Editing a minibinder against a Vibrio metschnikovii HEPN domain protein

The binder covers a patch of helices and loops on the Cthe-2314-like HEPN domain-containing protein of Vibrio metschnikovii, where two methionines and a proline lie among polar and charged side chains. Every structure and outcome here is computed, with no measured affinity behind any of them.

Target sequence: MELLERSTLDKVLNLSLPLETLSRFESAFQGLAYQSEYCSFHYEEFLKSCEKHELAMMGKLDVESTTNPQYYRIAFESHAYAFFCCLHALIESVPYLLNIAMQINLDFESRHIGWNTIKKYSTKEKFGRGLDLVSQICDSDSYEELSHLVNVSKHRRIPRIDSGVLSRGDEGQVKAAFKEKDLCVNFRSYNIQSLMVTIHDELHPLLLKLVNEFIDFHAHKS

Starting binder, 91 residues: MKYKSYSELSDEGKEVVEKADEVIKKIIEETEDEELKEKAILLKEDIEKLFGDAESIAKKKGYDDEMVELMKANAIINSILFYDINLEDYL

Predicted starting complex, target first:
């Protein structure tokens, strides 16, 4: 998996930015690094909880602690939800970090800073090799699916995970999902584990690679 | 709380597990005790979730029907223990 490079912070100190802006960038970078760690933590705890749930269901878990399969079901549902929320928050925080360094919107706390801001000002001159990564992240099916899942959860519960958590491939329940505003009476059905694996193995590393490439490019500029 | 297996149950306990669906439905439909009714509804929902999990695990891992039935029996046992409902009273 792609990681935030330790030398990346040292490169940040070499950026040609005002001291206050540099300090703000360092704080944002550190926050992003913690958020990335939280995403990975919840992913690993989801996997562990699924394993314990299976063992409890089979009567093979050590009985000196709680062995109720329902407890481990709550655990893996909780970690799946937390993973999606943390990952979405991580994705949405990257534009704020990039904006500080690029100085596009000098109101660094503006809620209008987003991927559209970055895409509008993303040129080869400003991004170097990172430019293709912006498109890969923004246009990815997994980001669209994640955004939809998180948005639905703001106003209603994510449908039960039991149909898709312990399976791979197409074992999730297929429910017709229509995005028509006037006829939105159906819900998407997800293979939650498959989506989590795709996000963890592909989308999350792309985000970290973009940040690393961007900082490396700008630290060597001038 | 300790895990109990189907083989550790008395004959009456095994009958409760085997008739659990029938007994739980009877409680939900007939009881005038609202606290008991609420517990029975929650118990039913938890068992149904765990039954779905048993089917999903078996499909993923290639387990046979015997393992599926064992997982379902264990789900019933542990759910009953969690809610502390004396289903024996309703056989």
């Amino acid at each position: 998996m792609e990681l935030l490079e330790r030398s990346t912070l040292d490169k940040v100190l070499n950026l040609s930015l005002p001291l206050e802006t540099l300090s703000r960038f360092e704080s944002a970078f550190q926050g992003l690094a913690y958020q990335s760690e939280y995403c990975s933590f919840h992913y690993e705890e989801f996997l562990k909880s699924c394993e314990k749930h299976e063992l409890a269901m089979m009567g093979k878990l050590d009985v000196e602690s709680t062995t109720n399969p329902q407890y481990y079901r709550i655990a893996f549902e909780s970690h799946a939800y937390a993973f999606f929320c943390c990952l979405h928050a991580l994705i949405e925080s990257v534009p704020y970090l990039l904006n500080i360094a690029m100085q596009i919107n000098l109101d660094f706390e503006s809620r209008h800073i987003g991927w559209n801001t970055i895409k509008k000002y993303s040129t080869k001159e400003k991004f170097g090799r990172g430019l293709d990564l912006v498109s890969q992240i923004c246009d990815s099916d997994s980001y669209e699916e994640l955004s939809h899942l998180v948005n639905v959860s703001k106003h209603r519960r994510i449908p039960r995970i039991d149909s898709g958590v312990l399976s791979r491939g197409d074992e999730g329940q297929v429910k017709a999902a229509f995005k028509e505003k006037d006829l939105c009476v159906n819900f998407r059905s997800y293979n939650i584990q498959s989506l989590m694996v795709t996000i963890h193995d592909e989308l999350h590393p792309l985000l970290l690679k973009l940040v690393n490439e961007f900082i490396d490019f700008h630290a060597h500029k001038s | 709380m300790k895990y109990k297996s189907y083989s550790e149950l008395s004959d009456e306990g095994k009958e409760v597990v085997e008739k659990a669906d029938e007994v739980i439905k009877k409680i939900i439909e007939e009881t005038e005790d609202e606290e008991l009714k609420e517990k029975a509804i929650l118990l039913k929902e938890d068992i149904e979730k765990l039954f779905g999990d048993a089917e999903s695990i078996a499909k993923k891992k290639g387990y046979d029907d015997e393992m599926v039935e064992l997982m379902k029996a264990n789900a019933i046992i542990n759910s009953i223990l969690f809610y502390d409902i004396n289903l024996e009273d309703y056989l």

At the start, binder Leu50 and Ile57 in helix 2 and Met71 in helix 3 surround target Met57. Binder Asp53 and Lys61 form salt bridges with target Arg73 and Glu54, respectively. Each mutant is made from the incumbent, the best binder so far, and compared with it. Edited residues always belong to the binder.

1. Leucine in place of Lys2, glutamine in place of Lys49 and aspartate in place of Ala54 are expected to reduce affinity. In the incumbent, Lys49 lies against target Arg73 and Arg160, Ala54 grazes target Met57, and Lys2 makes little contact. The mutant has no reliable pose. A carboxylate beside the methionine may be costly, but the three effects cannot be separated.

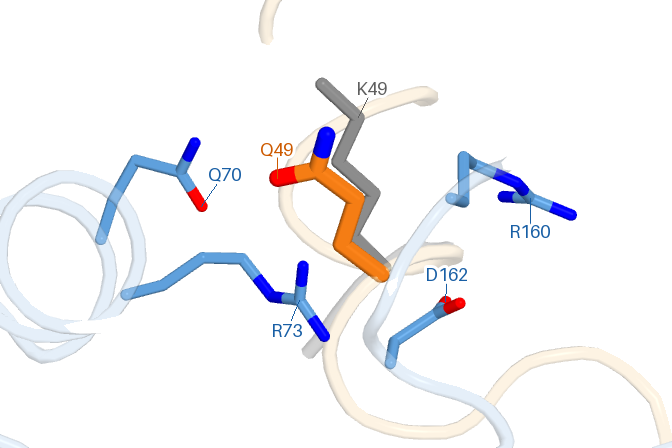
Glutamine in place of Lys49, overlaid on the incumbent's pose near target Gln70, Arg73, Arg160 and Asp162, with the old side chain gray, the new one orange and target residues blue. Dashes in these pictures mark polar contacts in a single prediction; the description keeps to bonds found in a majority of the models.

2. Tyrosine in place of Lys2 and histidine in place of Phe82 leave predicted affinity about the same. Position 2, in the N-terminal loop, loses its faint contacts with target Glu64 and Thr67, while position 82 in helix 3 only brushes target Asn68 either way. Neither side chain seems to contribute much in this pose, and the starting design stays.

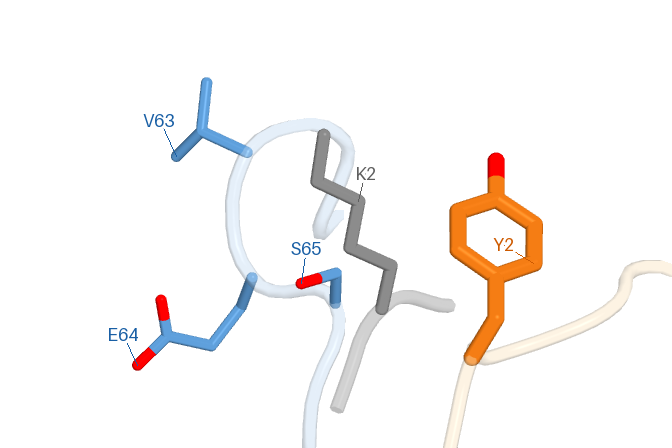
Tyrosine in place of Lys2, with target Val63, Glu64 and Ser65.

3. With tyrosine in place of Asp46 and leucine in place of Met71, predicted affinity is much lower. Asp46 in helix 2 normally rests on target Gln70, and Met71 on target Met57 and Met58. The mutant cannot be placed confidently. Either a bulky ring at 46 or a branched, less adaptable chain at 71 could spoil the fit.

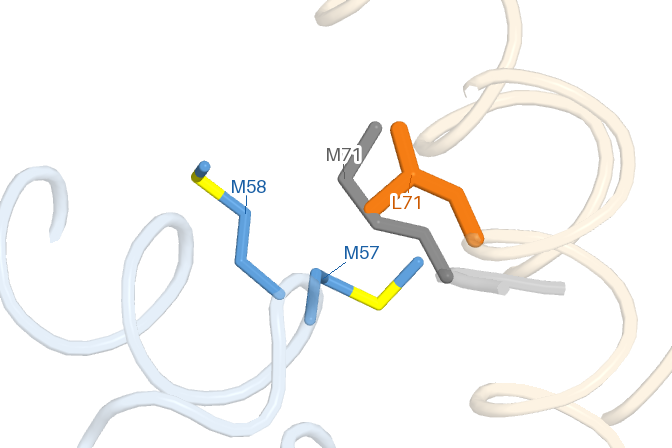
Leucine in place of Met71, with target Met57 and Met58.

4. Phenylalanine in place of Ile57 gives a comparable predicted binder and is not kept. The ring retains contact with target Glu54 and Met57 and trades target Leu166 for His53. The site apparently accepts a larger hydrophobic group without rewarding it.

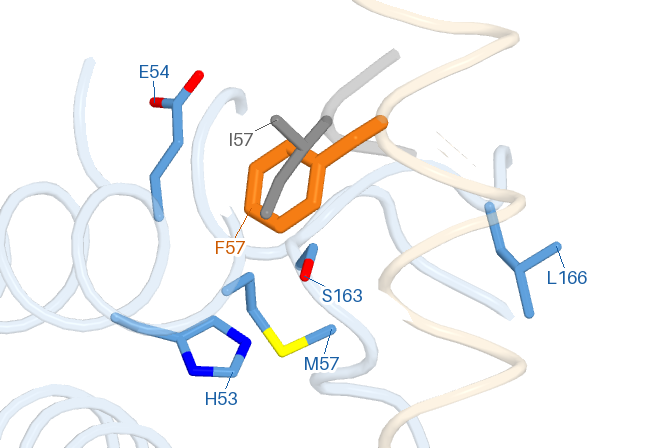
Phenylalanine in place of Ile57, with target His53, Glu54, Met57 and Leu166.

5. Arginine in place of Asp46 is predicted to destabilize the complex severely. Aspartate sits against target Gln70, whereas arginine yields no dependable pose. This lone edit shows that position 46 is sensitive, perhaps to bulk, perhaps to positive charge near target Arg73 and Arg160.

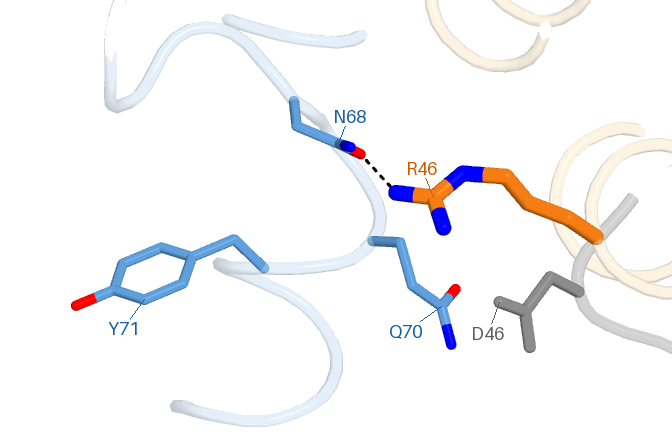
Arginine in place of Asp46, with target Asn68, Gln70 and Tyr71.

6. Lysine in place of Ile57 makes a far poorer predicted binder. Isoleucine covers target Glu54, Met57 and Leu166, and the mutant's contacts are too uncertain to read. Since phenylalanine is tolerated, the likely problem is burying a charge against nonpolar side chains, even with a glutamate nearby.

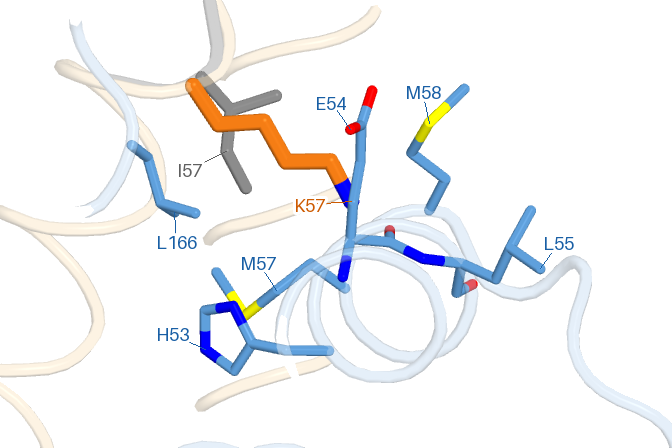
Lysine in place of Ile57, overlaid on the incumbent's pose near target Glu54, Met57, Met58 and Leu166.

7. Serine in place of Gly52 and tyrosine in place of Lys61 are expected to enhance affinity, and both helix 2 edits carry forward. Tyr61 replaces the salt bridge to target Glu54 with a hydrogen bond and adds packing against target Met58, while Ser52 just reaches target Ser163. Binder Lys60 takes over the salt bridge and Ile57 also meets target Met58, though binder Asn74 loses its hydrogen bond to the target Met57 backbone. Better methionine coverage may explain the gain, but replacing glycine could also steady the helix.

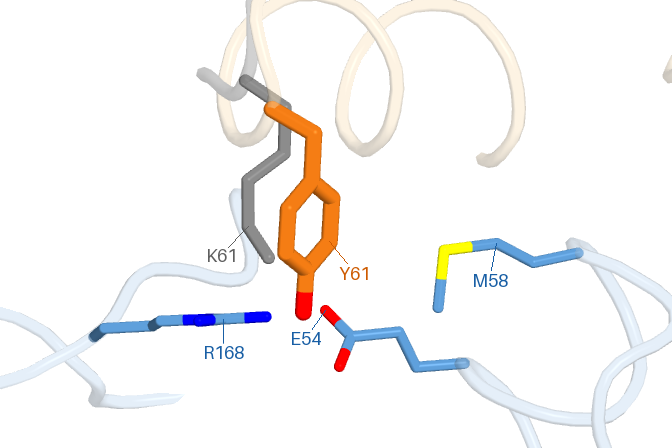
Tyrosine in place of Lys61, with the earlier binder overlaid on the mutant's pose near target Glu54, Met58 and Arg168.

8. Predicted affinity is lower with leucine in place of Met1, glutamate in place of Leu50 and glutamine in place of Ser56. Leu50 lies on target Met57, Pro69 and Gln70. Glu50 gives up the proline, gaining hydrogen bonds to target His53 and Gln70 and a salt bridge to target Arg73. Binder Asp53 loses its own bond to that histidine, Leu1 lets go of the target, and Gln56 remains marginal. The new polar contacts may not repay the cost of stripping water from a carboxylate.

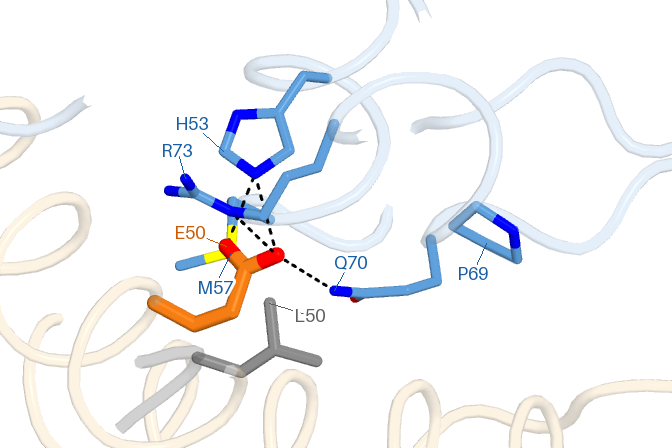
Glutamate in place of Leu50, with target His53, Met57, Pro69, Gln70 and Arg73.

9. Histidine in place of Asp46 and glutamate in place of Phe82 are expected to reduce affinity sharply. In this incumbent, Asp46 pairs with target Arg160, and Phe82 now rests on target Asn68, Gln70 and Ile74. No trustworthy pose emerges for the mutant. Losing the acid, putting a charge beside the isoleucine, or both could be responsible.

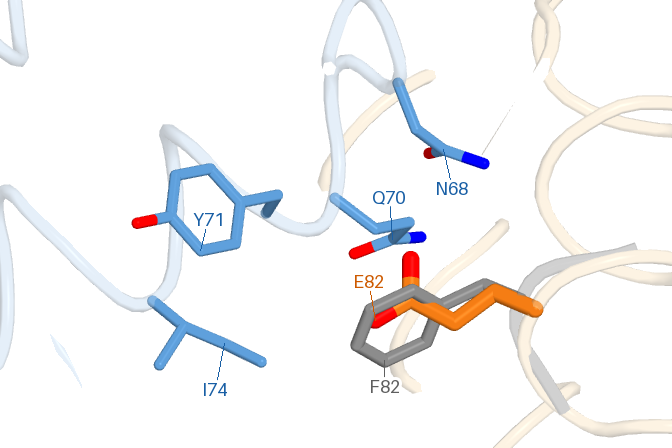
Glutamate in place of Phe82, overlaid on the incumbent's pose near target Asn68, Gln70, Tyr71 and Ile74.

10. Tryptophan in place of Tyr61 and leucine in place of Phe82 give a poorer predicted binder. Trp61 loses both the hydrogen bond to target Glu54 and the packing on target Met58. Leu82 keeps target Asn68 and Gln70 but no longer reaches Ile74. Shape and reach seem to matter beyond simple hydrophobicity.

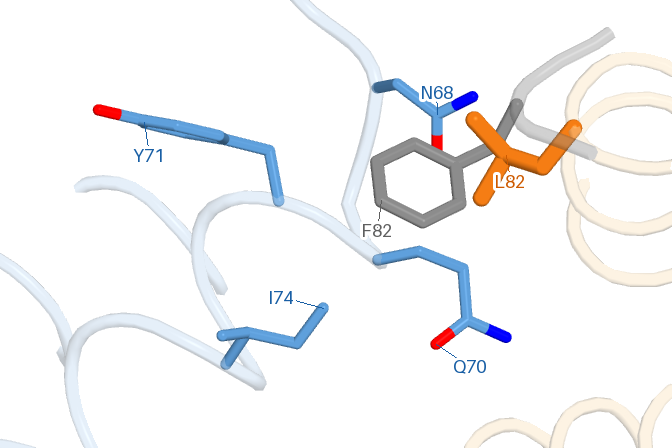
Leucine in place of Phe82, with target Asn68, Gln70, Tyr71 and Ile74.

11. Aspartate in place of Ser56 is predicted to stabilize the complex and joins the incumbent. From helix 2, serine only skims target Ser163 and Val165. Aspartate settles against this loop, hydrogen bonding to target Ser163 and the backbone of Gly164. Its carboxylate probably reaches donors that serine cannot, outweighing a lost contact between binder Lys60 and target Ser167.

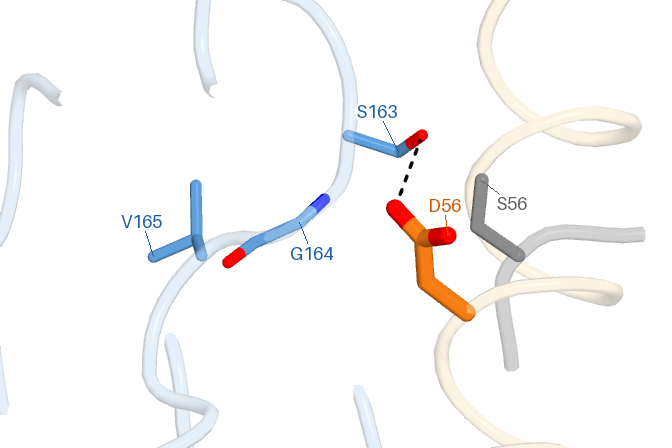
Aspartate in place of Ser56, with target Ser163, Gly164 and Val165.

12. Glutamate in place of Leu50, now with alanine in place of Asn78, lowers predicted affinity greatly. Glu50 again bonds to target His53 and Arg73 but leaves target Pro69 and Gln70. Ala78 in helix 3 preserves the backbone hydrogen bond to target Asn68 and the contact with Pro69, while binder Met1 and Tyr3 lose their bonds to target Thr67. Suspicion falls on the charge at 50, although alanine may contribute.

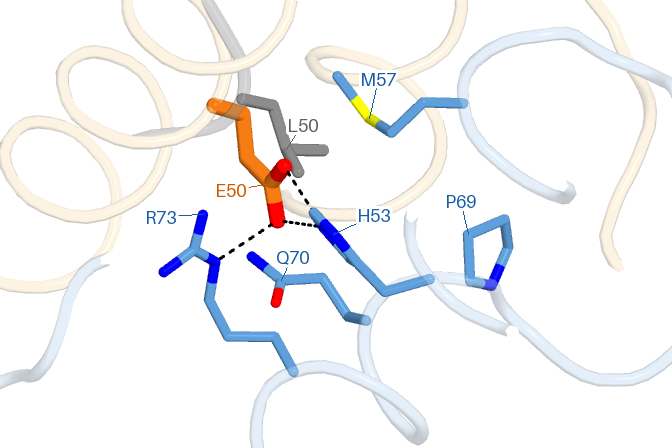
Glutamate in place of Leu50, among target His53, Met57, Pro69, Gln70 and Arg73.

13. Glutamine in place of both Leu50 and Tyr63 leaves predicted affinity essentially unchanged, so the incumbent stays. Gln50 retains only target Gln70, and Gln63, in a loop, still touches target Met58. The same N-terminal bonds disappear as in mutant 12, but new contacts from binder Asp46, Lys49 and Asp56 may compensate. Position 50 thus seems to tolerate a neutral polar group better than an acid.

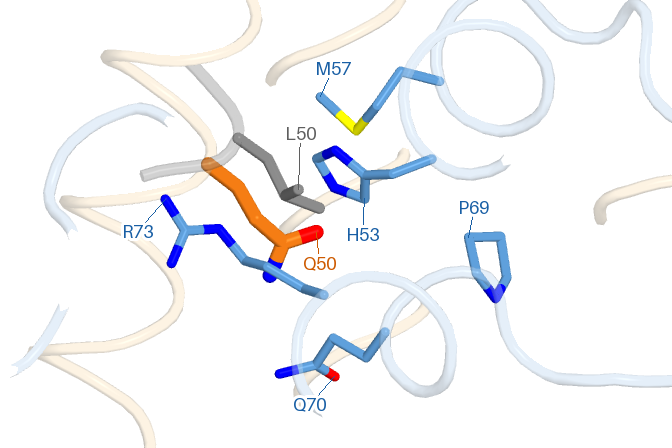
Glutamine in place of Leu50, with target Met57, Pro69 and Gln70.

14. Tyrosine in place of Lys60 and valine in place of Met71 are predicted to destabilize the complex badly. The edits remove a salt bridge to target Glu54 and shorten a side chain lying on target Met57. Either loss could matter, and without a credible pose the contacts cannot say which.

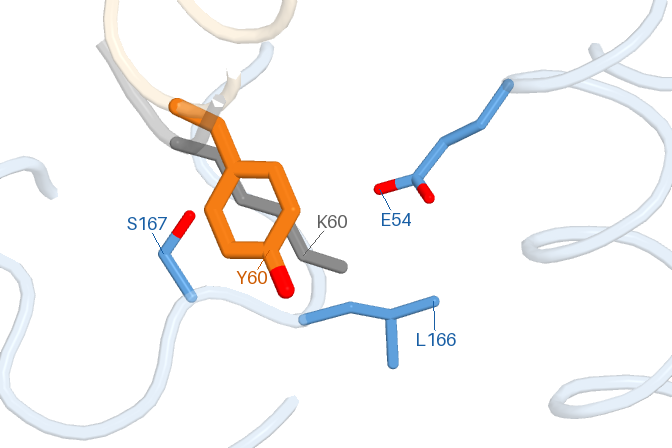
Tyrosine in place of binder Lys60, overlaid on the incumbent's pose near target Glu54, Leu166 and Ser167.

15. Aspartate in place of Ile57, phenylalanine in place of Tyr61 and phenylalanine in place of Ser79 make a much poorer predicted binder. Its placement is uncertain. Asp57 would put an acid against target Glu54, Met57 and Met58, echoing the buried charge suspected in mutant 6. The other edits remove hydroxyls that bond to target Glu54 and Gln70, so all three are suspects.

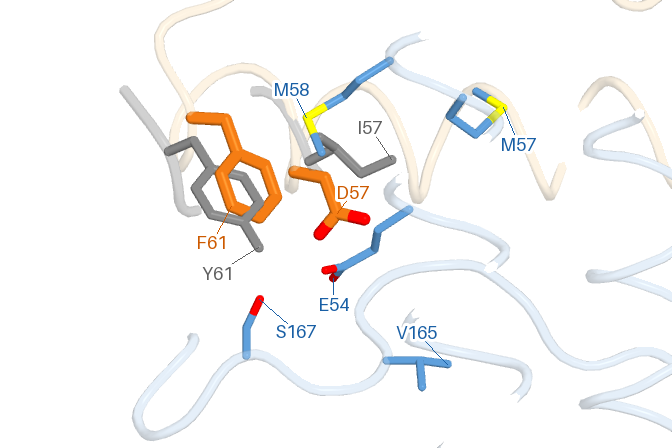
Aspartate in place of Ile57 and phenylalanine in place of Tyr61, overlaid on the incumbent's pose near target Glu54, Met57 and Met58.

16. With histidine in place of Asp46, leucine in place of Lys60 and histidine in place of Ser79, predicted affinity is far lower. Both histidines maintain hydrogen bonds to target Gln70, but Leu60 cannot form the salt bridge to target Glu54. The binder shifts, and its N-terminal loop swaps contacts at target Gly59 and Thr67 for Asp62 and Val63. The lost charge pair or crowding by the two rings may drive the move.

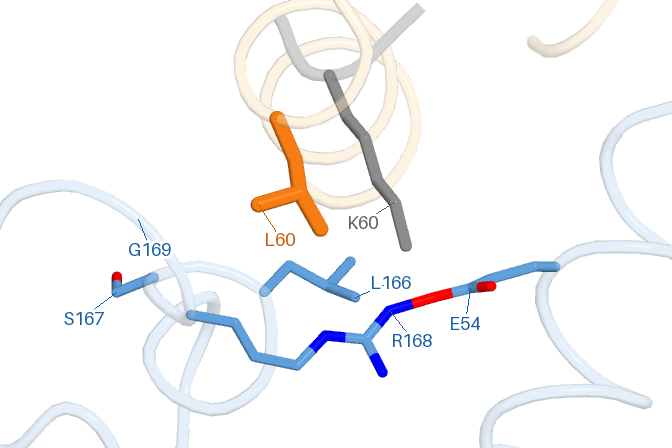
Leucine in place of binder Lys60, with target Glu54, Leu166 and Ser167.

17. Glutamate in place of Lys25, glutamate in place of Asp46 and threonine in place of Ser79 are expected to enhance affinity, and all are kept. Glu46 holds the backbone hydrogen bond to target Gln70 and makes a salt bridge to target Arg160, which Asp46 no longer shows in the incumbent. Thr79 in helix 3 preserves serine's bond to target Gln70, and Glu25 in helix 1 makes no consistent contact. Binder Lys2, Asp56 and Lys60 gain contacts while Tyr3 loses some. The longer acid is a plausible cause, but it is never tested alone.

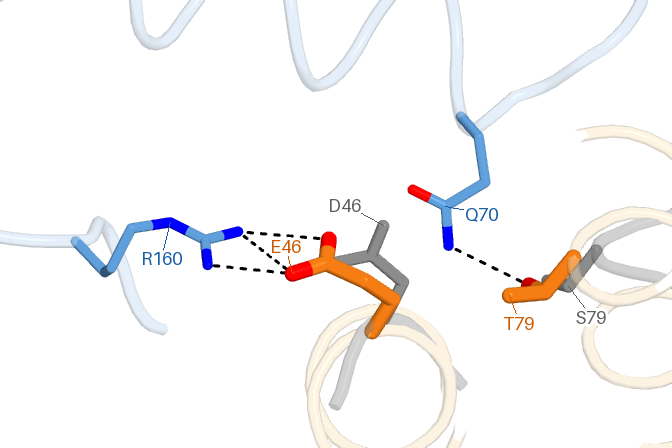
Glutamate in place of Asp46 and threonine in place of Ser79, with target Gln70 and Arg160.

Mutant 17 is the best design overall, a far better predicted binder than the start, with a confidently modelled interface. Its accumulated edits give it Glu25, Glu46, Ser52, Asp56, Tyr61 and Thr79.

Final sequence: MKYKSYSELSDEGKEVVEKADEVIEKIIEETEDEELKEKAILLKEEIEKLFSDAEDIAKKYGYDDEMVELMKANAIINTILFYDINLEDYL

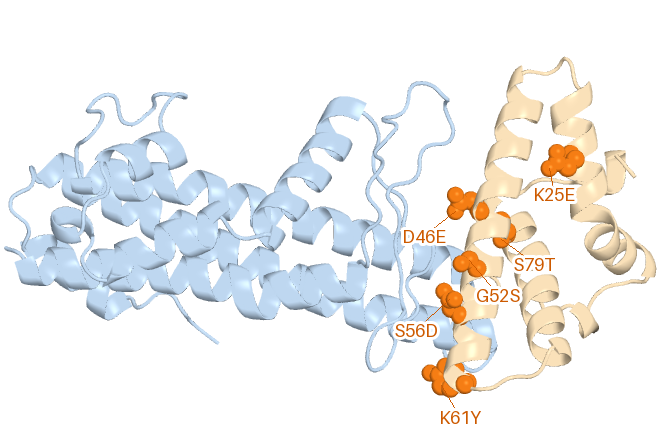
The whole final complex, with the target pale blue, the binder pale orange and side chains that differ from the start as orange spheres.

The predictions favor an uncharged, mostly hydrophobic center over target Met57, Met58 and Pro69, supplied by binder Leu50, Ile57 and Met71. Phenylalanine is tolerated at 57, as is glutamine at 50 alongside glutamine at 63. At the flanks, binder Tyr61 offers a ring to target Met58 and a hydroxyl to Glu54, and binder Phe82 reaches target Ile74.

Around that center, they favor matched polar partners: acids at binder 46 and 53 for target Arg160 and Arg73, aspartate at 56 for the target Ser163 loop, lysine at 60 for target Glu54, and a small hydroxyl side chain at 79 for target Gln70. Of the retained edits, only Asp56 shows its predicted benefit in isolation.

The clearest things to avoid are arginine at 46 and lysine at 57, each strongly disfavored alone. Rings at 46 or 79, acids at 50, 57 or 82, branched replacements for Met71, and loss of binder Lys60 or Tyr61 also fare poorly, though only ever tested with other edits. In these models, added charges look most useful at the polar rim, and even a new salt bridge does not appear to pay for one in the hydrophobic center.